The target is a Cupin 2 conserved barrel domain protein from Actinomycetes, and the sequence here may be just one domain of it. The site combines a patch of β-strands, carrying several hydrophobic side chains, with neighbouring loops that are largely polar. The binder is a 113-residue nanobody.

Target sequence: MPTTPMKSLHELGQELVTRAHEASSGRAAATLNADHRSLKQLVLALRAGSALSEHENPGQATLQLLSGTATVSTAEMTWHGSAGDYLVIPDRKHDLRAVSDAVVMLTFVKDANRPEPPAAADLRSDT

Starting nanobody: DVQLQASGGGSVQAGGSLRLSCVASQNLSDFFYIGWYRQVPGSQRERVALIFFGFVQLAGSVEGRFTISRDNAKNSIYLQMNNLKPEDSAVYYCRAIFRSPYWGQGTQVTVSS

Predicted structure:
Amino acid sequence: MPTTPMKSLHELGQELVTRAHEASSGRAAATLNADHRSLKQLVLALRAGSALSEHENPGQATLQLLSGTATVSTAEMTWHGSAGDYLVIPDRKHDLRAVSDAVVMLTFVKDANRPEPPAAADLRSDT
Amino acid sequence: DVQLQASGGGSVQAGGSLRLSCVASQNLSDFFYIGWYRQVPGSQRERVALIFFGFVQLAGSVEGRFTISRDNAKNSIYLQMNNLKPEDSAVYYCRAIFRSPYWGQGTQVTVSS
Repeated sequence: MPTTPMKSLHELGQELVTRAHEASSGRAAATLNADHRSLKQLVLALRAGSALSEHENPGQATLQLLSGTATVSTAEMTWHGSAGDYLVIPDRKHDLRAVSDAVVMLTFVKDANRPEPPAAADLRSDT
Repeated sequence: DVQLQASGGGSVQAGGSLRLSCVASQNLSDFFYIGWYRQVPGSQRERVALIFFGFVQLAGSVEGRFTISRDNAKNSIYLQMNNLKPEDSAVYYCRAIFRSPYWGQGTQVTVSS
């Protein structure tokens, strides 16, 4: 794997938007850390109107909206986002739809049974 | 629109191996989500293997025994199942998402002790 120490997500996002317009799927993605370690990240561009249809993430996941506007929806709720917004993605079926051309960074962790989410218990003991 | 044809199921003794195949009617390189699910009667489908934007995930119960792969030239998705156990007996389904989700027809795997 290349070991380039710093990347411009802005420049990568612009390149990916161009590819998304050329792709029949209306999307393009690049992995940031494809070394198969626990933390996984990719940058995804969607041209306006395109979506990642209803699916479940591989594990705990967040979305950072880097440019444009998009929605994340479950059966119960819809979140609207613009550049700079951040969402902890629900642990259930959801879709991601670009309202304008949009670039997001998806971050997720392999959900290995735990090793521990005692974080919920920790939060309760702090409350 | 997209058709997925799953095959390769069958009966095998515990400890044996099977390889499931799923052939898509469209170029697999366009899909962001490619997975294998299994279902025992009376239960919900369980995801056992996933390729998500090139990242591979396996369910803990099959990790180290199953391998998911794809061959874009053949438009095929594979599930190699080694060291099979009776609890792996189920109907197996492939799933893929291009714009909309698609399911393959099930293929039965039966592992006898």

All structures here are computed, and so is every verdict on whether a mutation strengthens, weakens or maintains binding. Numbering runs sequentially along each chain and follows no antibody scheme. Mutations are always in the nanobody, and each candidate is compared with its parent, the best design up to that point.

The first candidate combines F32S in CDR1 with F53W in CDR2. In the parent, F32 lies against target R27, L52 and H55, while F53 sits among target R27, A29, L42, L44 and L52. As long as this pair is included, the binder is predicted to underperform the parent badly. No reliable pose emerges, so there are no new contacts to inspect. Serine gives up a whole ring and tryptophan may be too bulky for its spot, but either could be responsible.

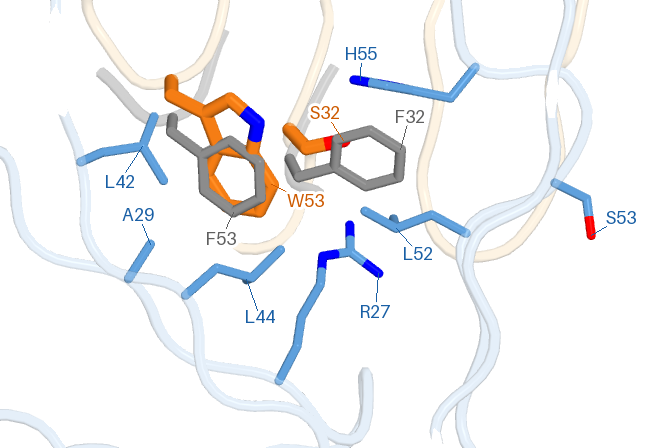
F53W and F32S near target R27, L42, L44, L52 and H55, with old side chains in gray, new ones in orange and target residues in blue. Each close-up shows one of several predicted models, with close polar atoms joined by dashes; a bond that most other predictions lack is treated as absent in the text.

Next is F53H alone, replacing the ring that nestles among target R27, A29, L42, L44 and L52. Taken on its own, it appears to disfavor binding in the model. The pose shifts, and histidine keeps only target L42. Nearby, binder F55 leaves target T31, A34 and L42 for P58 and K110. The likely explanation is that a smaller, more polar ring is a poor match for this leucine-rich patch.

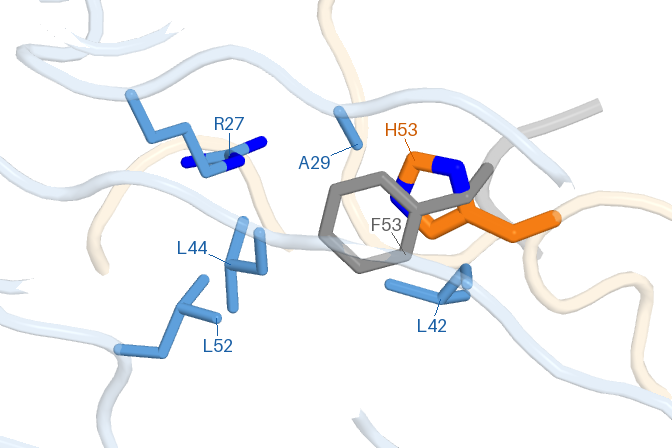
F53H with target R27, A29, L42, L44 and L52.

Another candidate pairs F32L with F52W. F32 rests on target R27, L52 and H55, and F52, in CDR2, on target P58 and F108. Carrying both, the modelled complex appears far less stable than the parent's, and it has no dependable pose. Both replacements are hydrophobic, which suggests that size or shape matters at one or both positions.

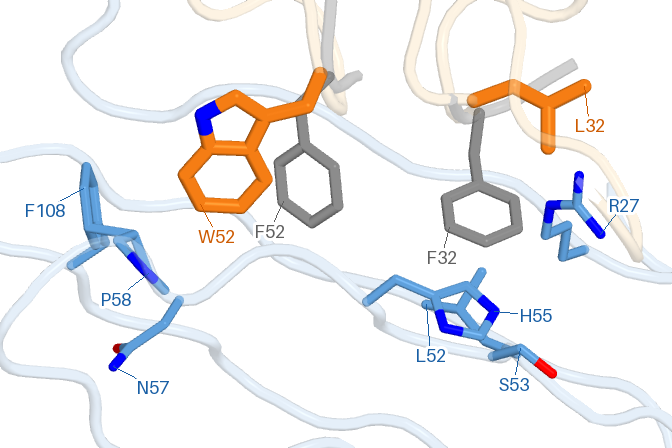
F52W and F32L with target R27, L52, H55, P58 and F108.

F32Y with Y33F effectively moves a hydroxyl from one CDR1 ring to the next. Both original rings touch target H55, and F32 also reaches target R27 and L52. With this swap included, the binder is expected to fall far short of the parent. The docking is too uncertain to supply contacts. A hydroxyl at 32 might be awkward to bury, or the one at 33 might be missed.

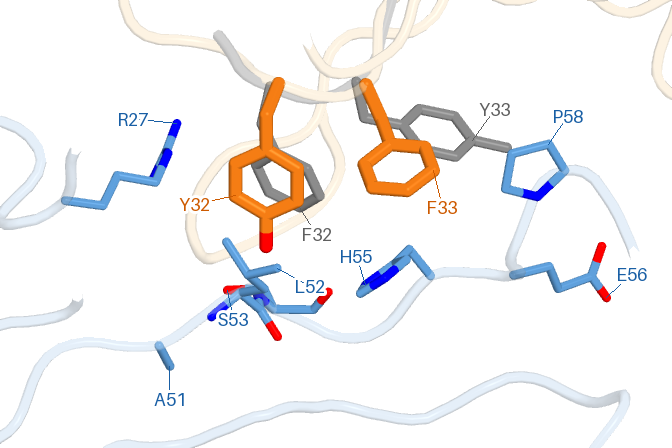
F32Y and Y33F, with the variant laid onto the parent's pose, near target R27, L52 and H55.

Then come D30S and L50N. D30, in CDR1, has a backbone hydrogen bond with target R27, and L50, in CDR2, leans on target P58. Taken together, they appear to disfavor predicted binding, and the binder cannot be placed with confidence. Asparagine is plausibly a poorer partner for a proline ring than leucine is, although the lost charge at 30 could matter too.

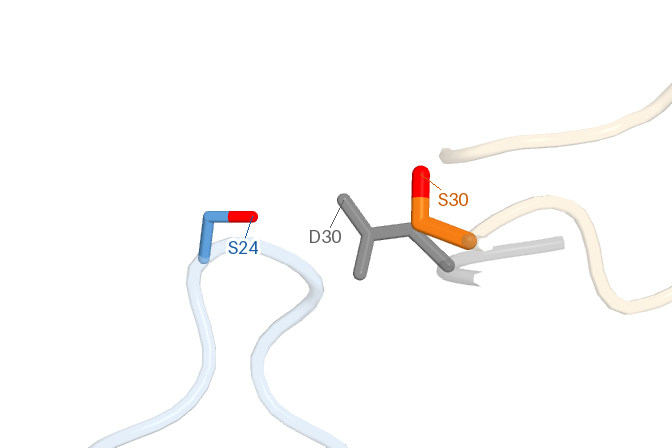
D30S beside target S24.

The following candidate tries D30P with Y33F, altering the residue that hydrogen-bonds to target R27 and the ring that touches target H55. Carrying these, the computed complex appears less stable than the parent's. The binder adopts a different pose, with F33 against target A34 and K40 and no consistent contact for P30. Proline restricts the backbone and has no amide hydrogen, so it may disturb CDR1, though Y33F could share the blame.

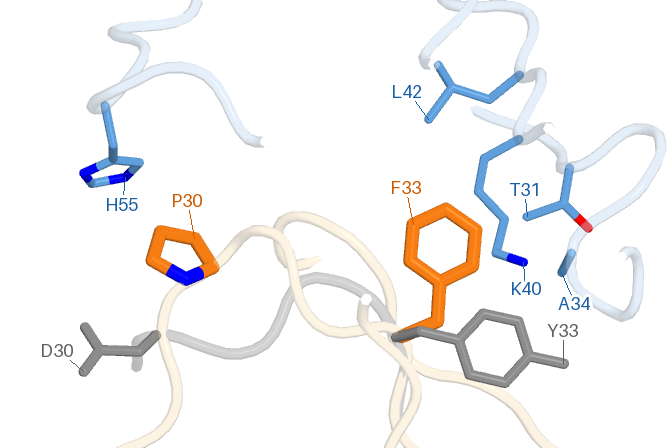
Y33F and D30P, with the old binder laid onto the new pose, near target A34, K40 and H55.

F32N and L50Q put amides where F32 covers target R27, L52 and H55 and L50 meets target P58. As long as both are included, the binder is predicted to underperform the parent. N32 hydrogen-bonds to target R27, while Q50 only grazes target N57 and P58. Binder D30 trades its bond with target R27 for one with S24, and binder Y33 comes off target H55. The new hydrogen bonds apparently fail to repay the lost nonpolar contact.

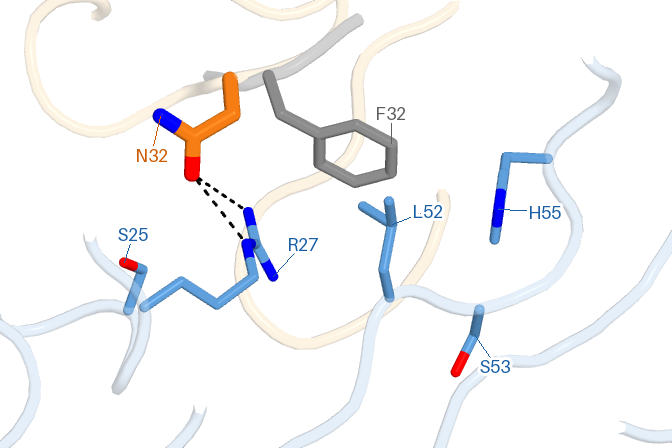
F32N with target R27, L52 and H55.

Now consider F53D with P101R. F53 occupies the patch around target A29, L42, L44 and L52, whereas P101, in CDR3, just brushes target S53. As a pair, they appear to disfavor binding strongly in the calculation, which finds no convincing pose. Burying a carboxylate among leucines is costly, so I suspect F53D, in line with the histidine result. P101R is not tested separately, however.

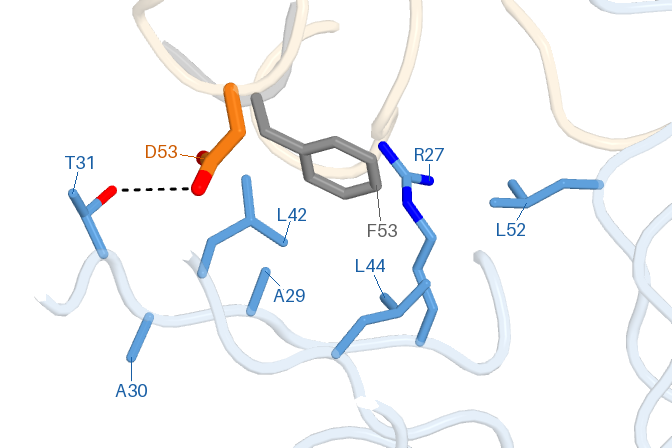
F53D with target R27, A29, L42, L44 and L52.

The next candidate has Q57F in CDR2 and F98E in CDR3. Q57 touches target P58 and hydrogen-bonds to its backbone. F98 lies on target S24 and S25, with a backbone hydrogen bond to target R27. Carrying the two mutations, the predicted complex appears more stable than the parent's, and this becomes the new parent.

F57 spreads across target K40, P58, F108 and K110, and E98 makes a backbone hydrogen bond with target S53. Binder F55 gains target Q41, while binder R99 loses its bond to target S24. A ring probably suits the proline, phenylalanine and lysine stems around 57, and glutamate may be comfortable among the polar residues near 98. The credit cannot be divided between them.

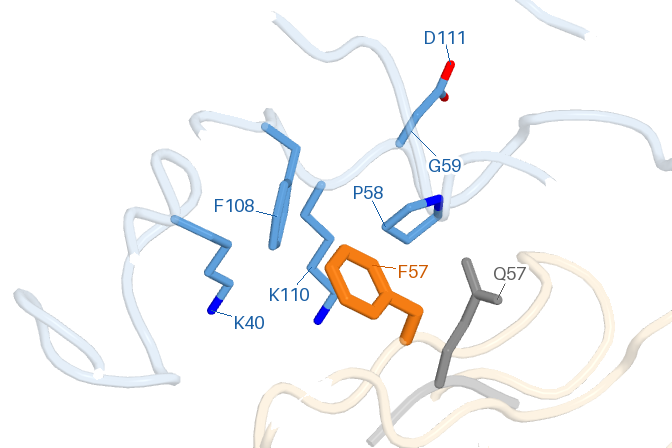
Q57F with target K40, P58, F108 and K110.

On that background, F52V shrinks a ring that now contacts target H55, P58 and F108. As long as it is included, the binder is expected to underperform the parent by a wide margin. Valine reaches only target P58, and the pose shifts. Binder F53 loses target R27, and salt bridges break from binder E63 to target K110 and from binder R95 to target E56. This suggests that the phenyl ring helps seat the whole nanobody.

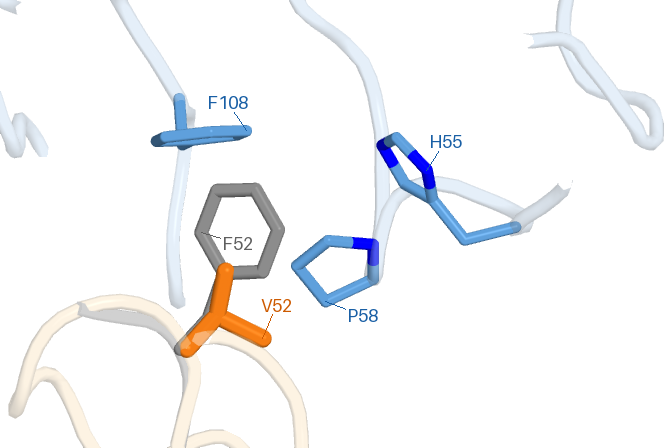
F52V with target H55, P58 and F108.

G54E and P101D add acids in CDR2 and CDR3, at positions with no persistent target contact in the parent. Taken together, they appear to favor binding in the model, and both are carried forward. Binder E54 merely skims target T31, and D101 still has no regular partner. Elsewhere, binder D30 picks up target S25 and binder F32 picks up target S53. The new side chains' contacts do not explain the gain, which might come from loop shape or longer-range electrostatics.

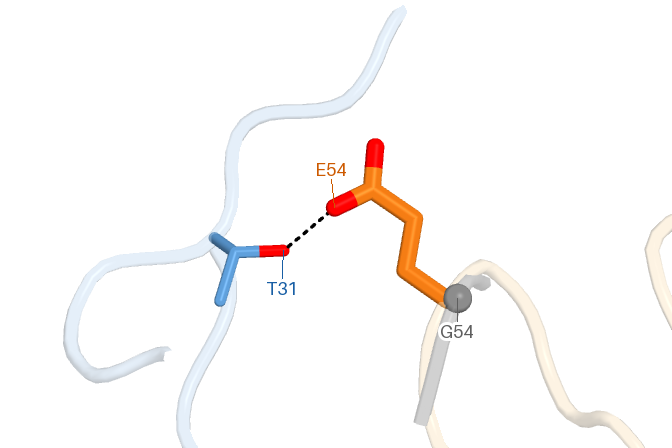
G54E beside target T31.

Next, F32H is paired with I97F. F32 is now against target R27, L52, S53 and H55, and I97, in CDR3, also touches target H55. Carrying these mutations, the computed complex appears much less stable than the parent's. H32 keeps target L52 and hydrogen-bonds to target E54, while F97 contacts target S53 and H55. However, binder Y33 loses target H55, the salt bridge from binder R95 to target E56 disappears, and binder R99 loses its bond with target S53. Extra polarity at 32, crowding at 97, or both may upset this cluster.

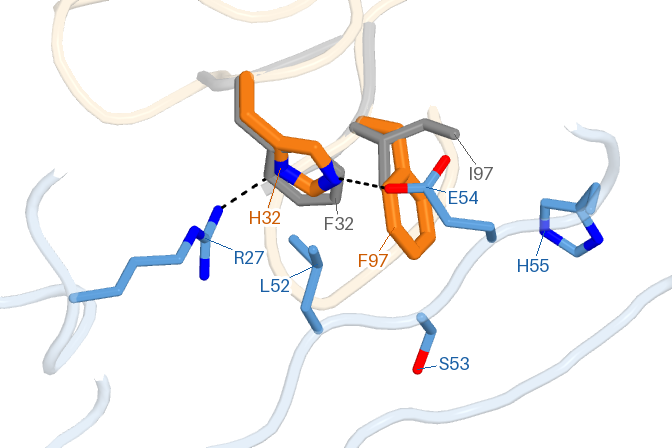
F32H and I97F, with the old binder laid onto the new pose, near target R27, L52, S53, E54 and H55.

R99K changes a CDR3 residue whose contact is a backbone hydrogen bond with target S53. With lysine included, the binder is predicted to track the parent closely, so the parent stays. The bond survives, as you might expect when it runs through the backbone and the side chain keeps its charge.

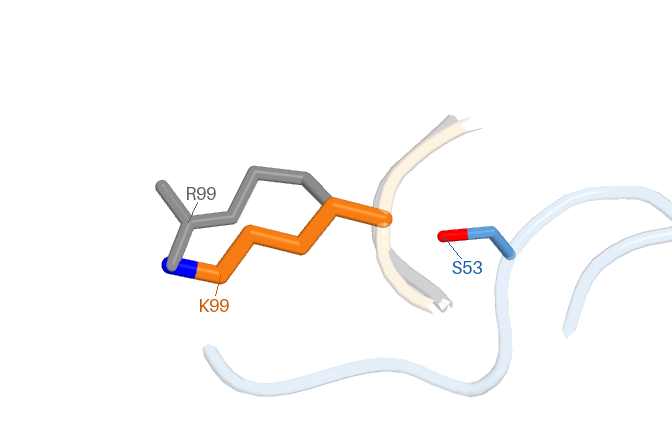
R99K beside target S53.

F55L replaces the CDR2 ring that lies over target T31, K40, Q41 and L42. Taken on its own, it appears to favor predicted binding, and it joins the parent. The pose shifts, with L55 settling against target A34, K40, L42 and F108. Binder F52 now reaches target L106, and binder V56 forms a backbone hydrogen bond with target K40. In exchange, binder D30 loses target S25 and binder F57 loses target K110. The smaller hydrophobic side chain probably lets CDR2 fit more snugly against the strands.

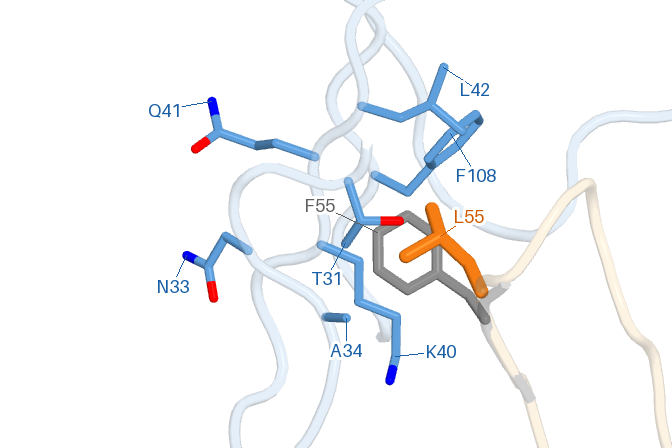
F55L with target T31, A34, K40, Q41, L42 and F108.

F57L comes with A59S, also in CDR2. F57 rests on target K40, P58 and F108, and A59 hardly reaches target K110. Carrying this pair, the modelled complex appears less stable than the parent's. In a shifted pose, L57 touches target P58 and K110 but misses K40 and F108, and S59 meets target N113. The bond between binder V56 and target K40 is gone. Leucine may be too small to span this surface, though the serine could contribute.

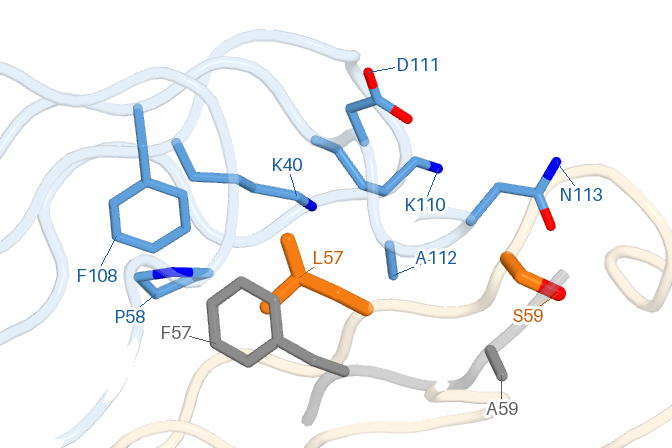
F57L and A59S with target K40, P58, F108, K110 and N113.

V56Y and L58E alter CDR2 residues that make backbone hydrogen bonds with target K40 and K110, respectively. As long as both are included, the binder is expected to stay about level with the parent, which is retained. Both bonds persist, and binder L55 adds a contact with target T31. These positions seem to work mainly through the main chain, which would explain why such different side chains are tolerated.

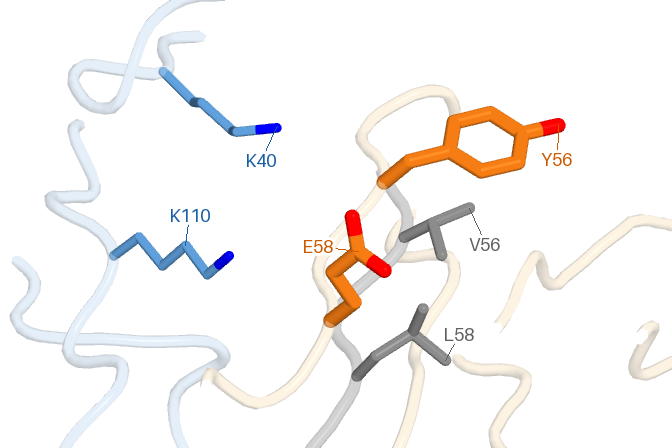
V56Y and L58E with target K40 and K110.

The best design overall is the F55L candidate, which differs from the start by G54E, F55L, Q57F, F98E and P101D. It is predicted to bind far better than the starting nanobody, with a confidently modelled interface.

Final nanobody: DVQLQASGGGSVQAGGSLRLSCVASQNLSDFFYIGWYRQVPGSQRERVALIFFELVFLAGSVEGRFTISRDNAKNSIYLQMNNLKPEDSAVYYCRAIERSDYWGQGTQVTVSS

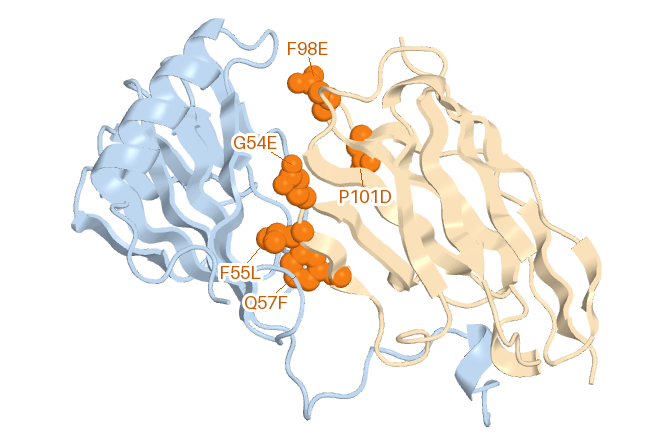
The whole final complex, with the target in pale blue, the binder in pale orange and the side chains that differ from the start as orange spheres.

For this target, the predictions favor a hydrophobic CDR2 laid across the strands. Binder F52 spans target L42, H55, P58, L106 and F108, and binder F53 fills the patch at target R27, A29, L42, L44 and L52. Single mutations support keeping phenylalanine at both positions, while leucine beats it at 55. A ring at 57, against target K40, P58 and F108, also looks preferable, on evidence from paired mutations. The same caveat applies to keeping binder F32, Y33 and I97 around target H55, and binder L50 on target P58.

Around that core, the final model has salt bridges from binder E98 to target R27, binder R95 to target E56, and binder E63 to target K110. Binder D30 hydrogen-bonds to target S24 and R27. Acids at binder 54 and 101 are favored together, for unclear reasons, and the backbone-bonded positions 56, 58 and 99 tolerate the substitutions tried. The predictions argue against shrinking 52, putting a polar group at 53, or giving up nonpolar contact around target L52, H55 and P58 for an extra hydrogen bond.